Researcher: The target is a bacterial EAL domain-containing protein.

Target sequence: MLVKKACEYFKGKDIDFNLNLTLEDIKDQYTMDFIVNAMEKTNTAKQITFEIVESEGIESFTEVSNFIKKAKKLGCKIAIDDFGTRYSNFEYIIKLDVDYIKIDGSLIKNINTDNNLYLTVQTIVGFAKALKIKTVAEFVHNEEVLNCVKNLDIDYSQGFFIDEPKELA

Starting minibinder: MLMSVRIFAIENVTEQDLEDAKEFEEELEDEGFKVYLILEQSRDKNGRIRYGVPLWVDITEDDDLEEIVEEALRKYREFRRRKQ

Folding the sequences together gives this model.
Amino acid sequence: MLVKKACEYFKGKDIDFNLNLTLEDIKDQYTMDFIVNAMEKTNTAKQITFEIVESEGIESFTEVSNFIKKAKKLGCKIAIDDFGTRYSNFEYIIKLDVDYIKIDGSLIKNINTDNNLYLTVQTIVGFAKALKIKTVAEFVHNEEVLNCVKNLDIDYSQGFFIDEPKELA
Amino acid sequence: MLMSVRIFAIENVTEQDLEDAKEFEEELEDEGFKVYLILEQSRDKNGRIRYGVPLWVDITEDDDLEEIVEEALRKYREFRRRKQ
Repeated sequence: MLVKKACEYFKGKDIDFNLNLTLEDIKDQYTMDFIVNAMEKTNTAKQITFEIVESEGIESFTEVSNFIKKAKKLGCKIAIDDFGTRYSNFEYIIKLDVDYIKIDGSLIKNINTDNNLYLTVQTIVGFAKALKIKTVAEFVHNEEVLNCVKNLDIDYSQGFFIDEPKELA
Repeated sequence: MLMSVRIFAIENVTEQDLEDAKEFEEELEDEGFKVYLILEQSRDKNGRIRYGVPLWVDITEDDDLEEIVEEALRKYREFRRRKQ
């Protein structure tokens, strides 16, 4: 199983890694127990960030909350992915005690030309800062978008090196 | 299950470092790696914003974890030697 191999391989190495968890994974007690045991045996929890999609966190709040509490006690980090693609979930974020919010690319890619997107992301970042949550901007594909991300004091960016499409080339 | 592994980070990035990082990303993509660059912000001692550019490699259940990670690191070391 990939998690066990990863924990054994990365034990004692200065290498961080992220694991994407589905709701199916989190609801399966056998899978969760396996992951926890693998991390404990190798002392690798501090090298791991678990990524959970926002919509899945809402559907099974109790299961997700219980997992997050256990994982953070072991030293893991937690990221909420695809944030901002649905109606506001700020109440759930407060209760889940996450470390990162990954702001969906649909809010970021045109942020330089759409004031409503800019204000939306500004609100998300202000909320995250109040809770000491780090922010990640996805689909930062050109310099103009990057400048907006910098002005909003977002902590991390993804997609910086995507070339602009050539129209009518 | 998808795993992403952080291979390296270039801190205090210059224009040449960005060009090198993009070239390396393209080399790995041409060889079939699933890679992407993440821009990371930091502040130096004077409060100036500096960017780091770590390379992340995606690995799935069907992949050989050790082979992929070790090969990516080996190719990075070779790439850096060519740029010296």

Modeller: Every structure and binding effect here is a computed prediction, with no binder made or tested.

Researcher: The first trial is Met1→Ile/Met3→Phe/Lys22→Arg in the binder. Met1 rests on target Leu19, Met3 on target Leu2, Ala6, Phe17 and Leu19, and Lys22 has no stable contact. What happens?

Modeller: The modelled interface deteriorates, so the starting design remains the parent sequence. The binder cannot be placed reliably, leaving the new contacts unknown. Phenylalanine may be too bulky for that hydrophobic patch.

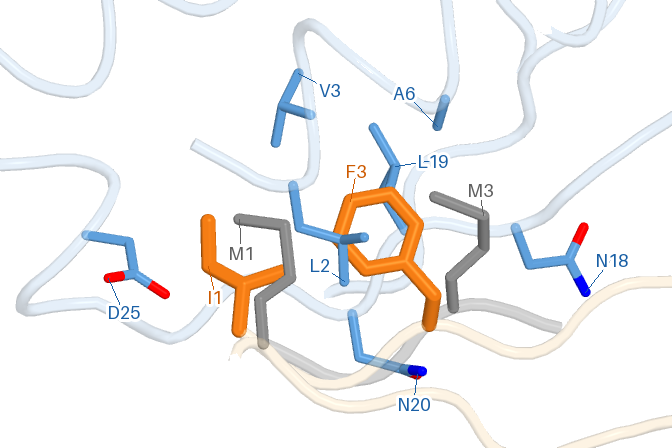
Met3→Phe and Met1→Ile near target Leu2, Ala6 and Leu19, with old side chains gray, new ones orange and target residues blue. Dashes in these pictures mark polar contacts in a single prediction; the text counts only contacts that most of the models share.

Researcher: What about Met3→Ile/Ile38→Val/Glu40→Lys? Met3 sits in strand 1; in strand 2, Ile38 touches target Gln158 and Glu40 target Tyr156.

Modeller: The predicted effect is positive, and this becomes the parent sequence. Ile3 retains target Leu2, Phe17 and Leu19, while Val38 and Lys40 both lie against target Tyr156. Branched isoleucine and valine favor strands, which may help, though no substitution is isolated.

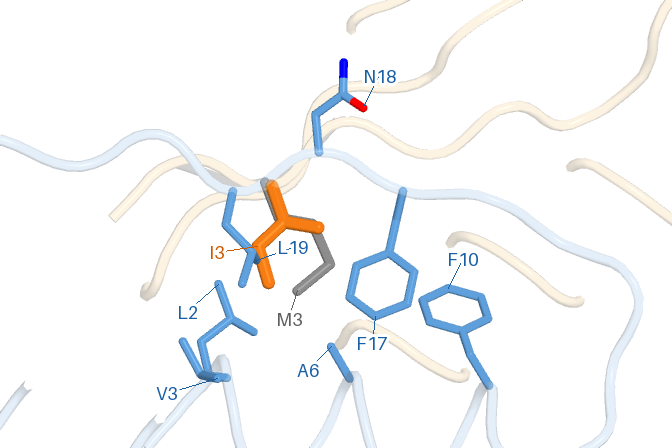
Met3→Ile among target Leu2, Phe17 and Leu19.

Researcher: Next is Leu2→Ile/Arg6→Lys/Leu73→Met. Leu2 hydrogen-bonds through its backbone to target Asn20, Arg6 forms a salt bridge with target Asp16, and Leu73 in helix 2 grazes target Ile15.

Modeller: This is predicted to strengthen binding and is carried forward. Ile2 only brushes Asn20 in this model, and Lys6 preserves the salt bridge. Flexible Met73 settles against Ile15, a plausible source of the gain.

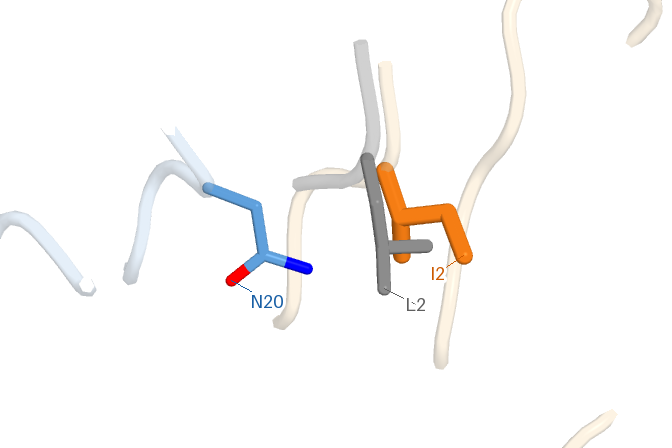
Leu2→Ile beside target Asn20.

Researcher: And Glu26→Arg/Val38→Tyr/Trp56→Tyr/Ile59→Val? Glu26 has no lasting contact, Val38 meets target Tyr156, Trp56 rests on target Asn18, and Ile59 skims target Leu2.

Modeller: The modelled interface improves, giving a new parent sequence. Tyr38 reaches target Val136 and Gln158, but Arg26, Tyr56 and Val59 make little or no contact. The contacts offer no clear explanation.

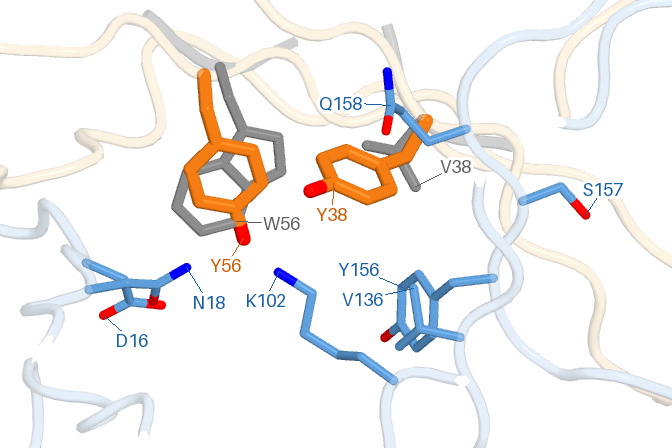
Val38→Tyr and Trp56→Tyr near target Val136, Gln158 and Asn18.

Researcher: Consider Leu18→Ile/Tyr38→Val/Gln41→Ile. Leu18 lacks a regular partner, Tyr38 touches target Val136 and Gln158, and Gln41 hydrogen-bonds to target Asp153 and the backbones of Lys150 and Asp155.

Modeller: The predicted effect is negative, so these are dropped. Ile18 grazes target Phe160, and Val38 meets target Tyr156 and Gln158. Ile41 keeps the backbone pairing with Asp155 but cannot replace glutamine's side-chain hydrogen bonds, a likely cost.

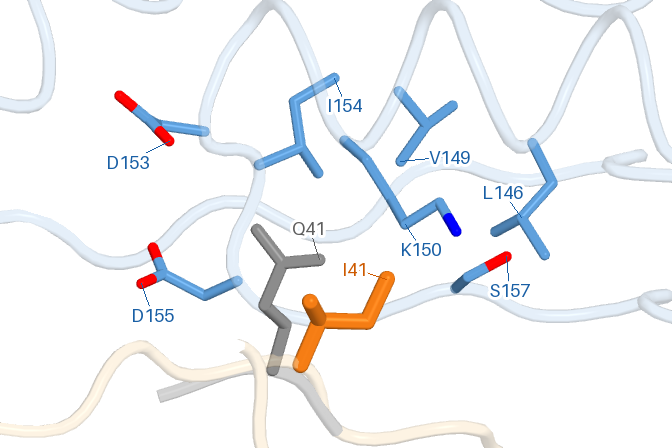
Gln41→Ile beside target Lys150, Asp153 and Asp155.

Researcher: How does Glu25→Arg/Glu29→Arg/Tyr38→Val/Pro54→Gln fare? Both glutamates, in helix 1, lie near target Asp163. Tyr38 still touches target Val136 and Gln158, and Pro54 skims target Tyr156.

Modeller: The modelled interface improves, and the parent sequence takes all four. Arg25 forms salt bridges with target Asp163 and Glu164, and Arg29 with Glu164. Val38 returns to Tyr156, which Gln54 only brushes. Removing repulsion from this acidic loop probably helps. Val38 also appears in the previous trial, so it is unlikely to decide either outcome.

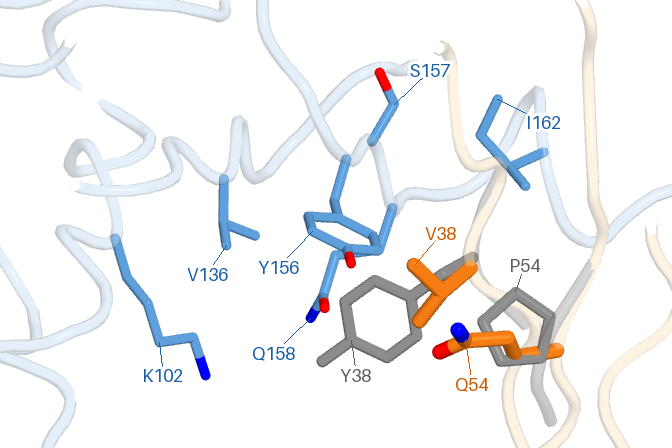
Tyr38→Val and Pro54→Gln near target Tyr156 and Gln158.

Researcher: Now Ile3→Val/Lys6→Leu/Glu66→Lys. Ile3 contacts target Leu2, Phe17 and Leu19, Lys6 pairs with target Asp16, and Glu66 leans on target Tyr9.

Modeller: Predicted binding is about the same, and the parent sequence stays. Val3 covers the same patch plus target Ala6, and Lys66 still meets Tyr9. Leu6 loses the salt bridge but retains packing and backbone pairing, suggesting that the charge is dispensable.

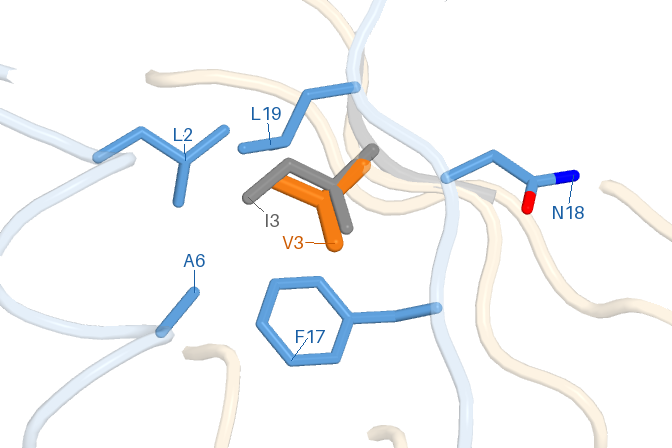
Ile3→Val among target Leu2, Ala6, Phe17 and Leu19.

Researcher: What of Met1→Trp/Glu61→Asp/Leu65→Asn? Met1 lies loosely near target Leu19 and Asp25, Glu61 touches target Leu2, and Leu65 sits against Lys5, Ala6, Tyr9 and Phe10 of a target helix.

Modeller: That is predicted to weaken binding and is not kept. Trp1 gains packing and a hydrogen bond to Asp25, but Asp61 and Asn65 merely graze Leu2. Small, polar asparagine probably covers the helix's hydrophobic face poorly.

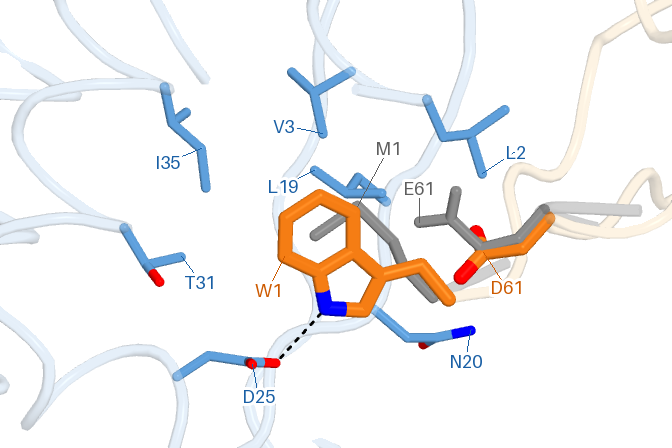
Met1→Trp and Glu61→Asp near target Leu2, Val3 and Asp25.

Researcher: Take Tyr36→Thr/Leu39→His/Glu66→Leu. Tyr36 touches target Gln158 and Glu66 target Tyr9. Leu39 nestles against target Leu146 and Ile162, pairing backbones with target Ser157.

Modeller: The modelled interface deteriorates, and the parent sequence stands. Thr36 and Leu66 keep their partners. His39 holds Ser157 and Ile162 but loses Leu146, so a polar ring may suit this hydrophobic site less well.

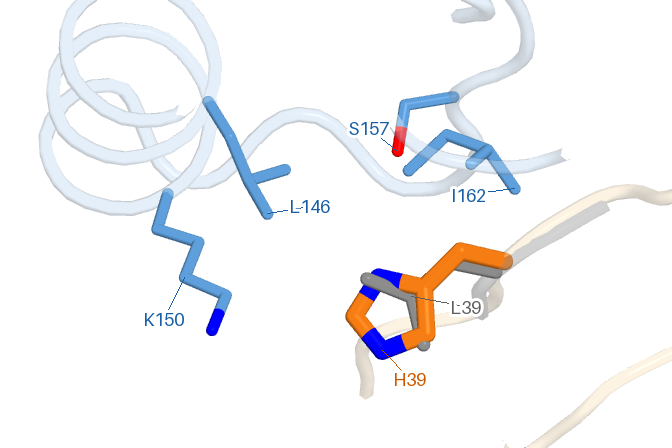
Leu39→His near target Leu146, Ser157 and Ile162.

Researcher: And Leu37→Thr/Leu65→Met/Val69→Asn? Leu37 lies on target Ile162, with a backbone hydrogen bond to target Asp163. Leu65 covers the target helix, and Val69 touches its Tyr9 and Phe10.

Modeller: The predicted effect is strongly negative, so none is retained. Met65 preserves leucine's contacts, and Asn69 adds a hydrogen bond to Tyr9. Thr37, however, loses Ile162 and Asp163. That loss may be responsible, as may placing a polar amide against aromatic rings.

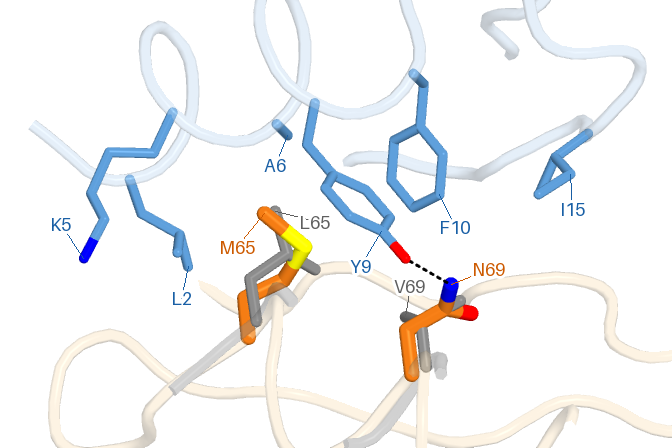
Leu65→Met and Val69→Asn against target Ala6, Tyr9 and Phe10.

Researcher: What follows from Met1→Trp/Ile3→Trp/Lys40→Asn? Met1 loosely borders target Asp25, Ile3 occupies the target's Leu2, Phe17 and Leu19 patch, and Lys40 rests on target Tyr156.

Modeller: Binding is predicted to weaken, and the set is discarded. Trp1 hydrogen-bonds to Asp25, and Asn40 stays on Tyr156. Trp3 trades Leu2 for target Met1, Val3 and Ala6, while binder Ile2 loses a hydrogen bond that the parent sequence makes to target Asn20. As with phenylalanine, a large ring at position 3 may displace the strand.

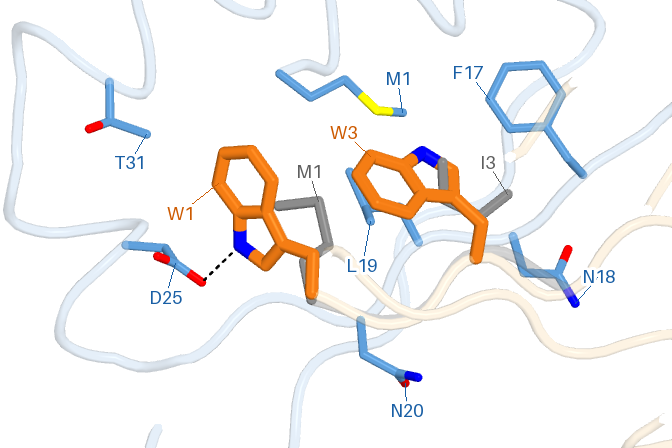
Met1→Trp and Ile3→Trp near target Phe17, Leu19 and Asp25.

Researcher: Then Glu19→Asp/Arg25→His/Leu65→Trp. Glu19 skims target Pro165, Arg25 bridges to target Asp163 and Glu164, and Leu65 covers the target helix from Lys5 to Phe10.

Modeller: The modelled interface is essentially unchanged, as is the parent sequence. Asp19 has no stable contact, His25 touches Asp163 without salt bridges, and Trp65 adds target Leu2. Either these effects offset each other or both positions are tolerant.

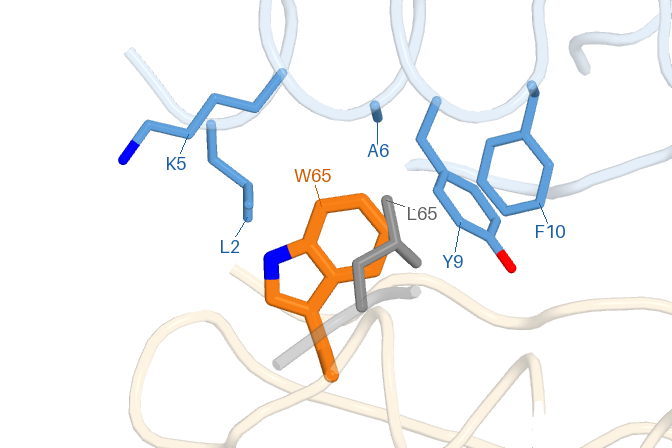
Leu65→Trp against target Leu2, Ala6, Tyr9 and Phe10.

Researcher: How about Lys6→Arg/Lys22→His/Arg29→Lys? Lys6 pairs with target Asp16 and Arg29 with target Glu164. Lys22 runs along target Asp163, Glu164 and Pro165.

Modeller: The predicted effect is neutral, so nothing is adopted. Arg6 keeps the salt bridge, His22 touches Pro165 and hydrogen-bonds to the backbone of target Ile162, and Lys29 only brushes Glu164. Avoiding repulsion here may matter more than any particular salt bridge.

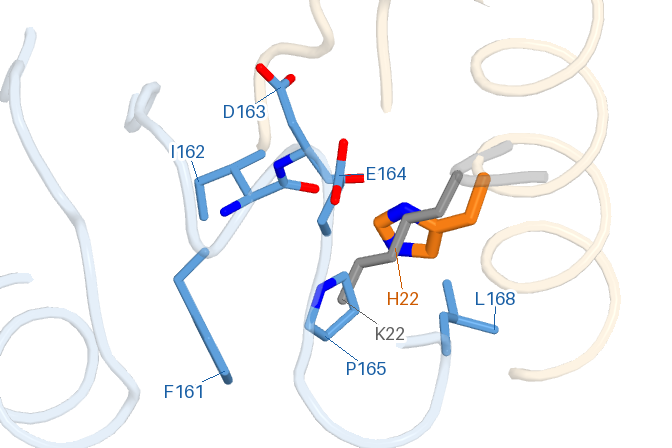
Lys22→His beside target Ile162, Glu164 and Pro165.

Researcher: Next comes Val38→His/Leu39→Tyr/Tyr56→Leu. Val38 touches target Tyr156, Leu39 target Leu146 and Ile162, and Tyr56 grazes target Asn18.

Modeller: The modelled interface deteriorates sharply, and these are left behind. His38 hydrogen-bonds to target Gln158, and Leu56 still grazes Asn18. Tyr39 keeps its backbone pairing but loses both hydrophobic partners, probably because the ring does not fit.

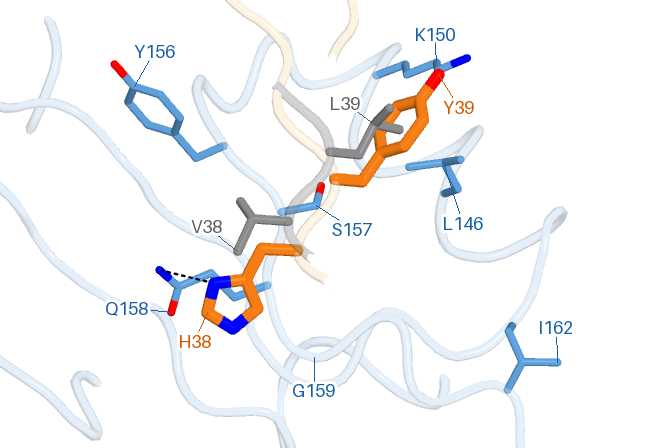
Leu39→Tyr and Val38→His near target Leu146, Gln158 and Ile162.

Researcher: And Met1→Arg/Glu19→Asn/Leu39→Ala/Leu65→Gln? Met1 lightly touches target Asp25 and Glu19 target Pro165. Leu39 contacts target Leu146 and Ile162, and Leu65 the target helix around Tyr9.

Modeller: This is predicted to weaken binding greatly, so the parent sequence holds. Arg1 gains a salt bridge with Asp25, and Asn19 has no lasting partner. Ala39 falls short of Leu146, while Gln65 loses target Lys5, Tyr9 and Phe10. The new charge pair apparently cannot repay the lost hydrophobic packing.

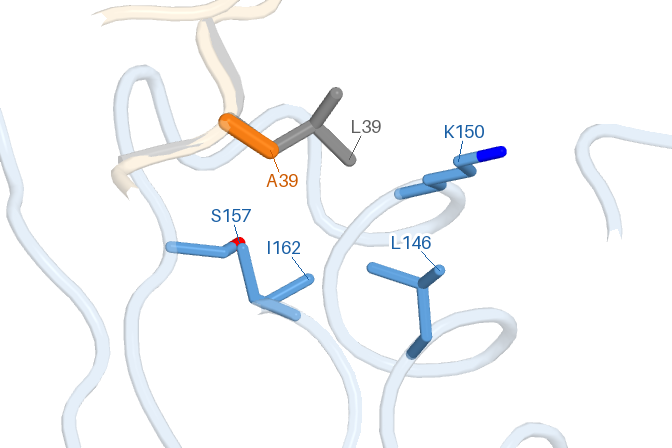
Leu39→Ala near target Leu146 and Ile162.

Researcher: What about Ile2→Met/Lys6→Gly/Leu37→Val? Ile2 hydrogen-bonds to target Asn20, Lys6 pairs with target Asp16, and Leu37 engages target Ile162 and Asp163.

Modeller: The predicted effect is markedly negative, and none is carried forward. Met2 and Gly6 keep only their backbone pairing. Val37 shifts to target Phe160 and Phe161, losing the same partners as threonine did. Leucine's reach probably matters, though glycine may also loosen strand 1.

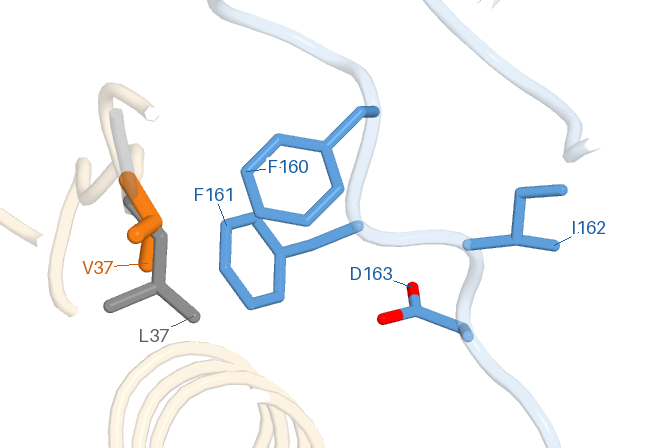
Leu37→Val near target Phe160, Phe161 and Ile162.

Researcher: Consider Lys22→His/Leu39→Glu/Gln41→Val. Lys22 lines target Asp163 to Pro165, Leu39 meets target Leu146 and Ile162, and Gln41 hydrogen-bonds to target Lys150, Asp153 and Asp155.

Modeller: The modelled interface deteriorates, leaving the parent sequence in place. His22, tolerated earlier, still touches Pro165. Glu39 gains a salt bridge with Lys150 but loses Leu146, and Val41 retains only backbone pairing with Asp155. Both losses echo earlier trials and probably contribute.

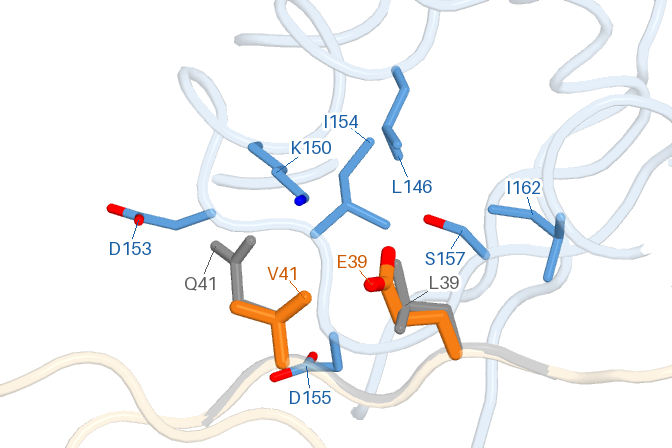
Leu39→Glu and Gln41→Val near target Leu146, Lys150 and Asp153.

Researcher: Which design is best overall?

Modeller: The parent sequence from the sixth trial, which has a confidently modelled interface and is predicted to bind far better than the start.

Final sequence: MIISVKIFAIENVTEQDLEDAKEFRRELRDEGFKVYLVLKQSRDKNGRIRYGVQLYVDVTEDDDLEEIVEEAMRKYREFRRRKQ

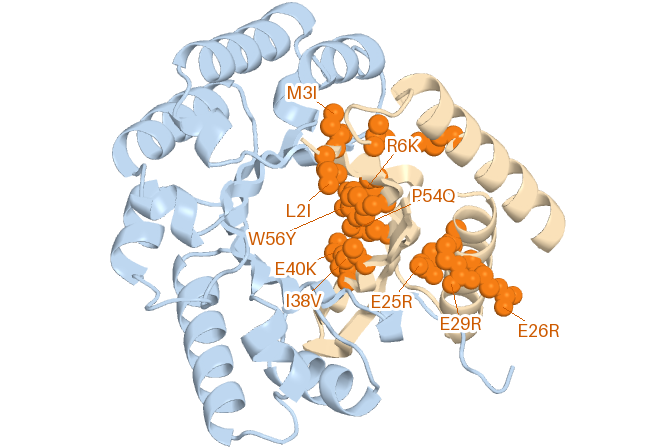
The final complex, with the target pale blue, the binder pale orange and side chains that differ from the start as orange spheres.

Researcher: What does this target want from a binder?

Modeller: The predictions favor backbone pairing along two target strands: binder residues 2, 4 and 6 with Asn20, Asn18 and Asp16, and binder residues 39 and 41 with Ser157 and Asp155.

Around that frame, they favor isoleucine or valine at binder position 3, leucines at 37 and 39 for target Ile162 and Leu146, and glutamine at 41 for target Lys150 and Asp153. The target helix bearing Tyr9 and Phe10 appears to suit a sizeable hydrophobic residue at binder position 65, with valine at 69. Basic or neutral residues at binder positions 22, 25 and 29 suit target Asp163 and Glu164.

The predictions argue against large rings at 3, shorter side chains at 37, replacing Leu39, hydrophobic residues at 41, polar amides at 65 and acids facing the acidic loop. Since substitutions always come in groups, each preference remains an inference.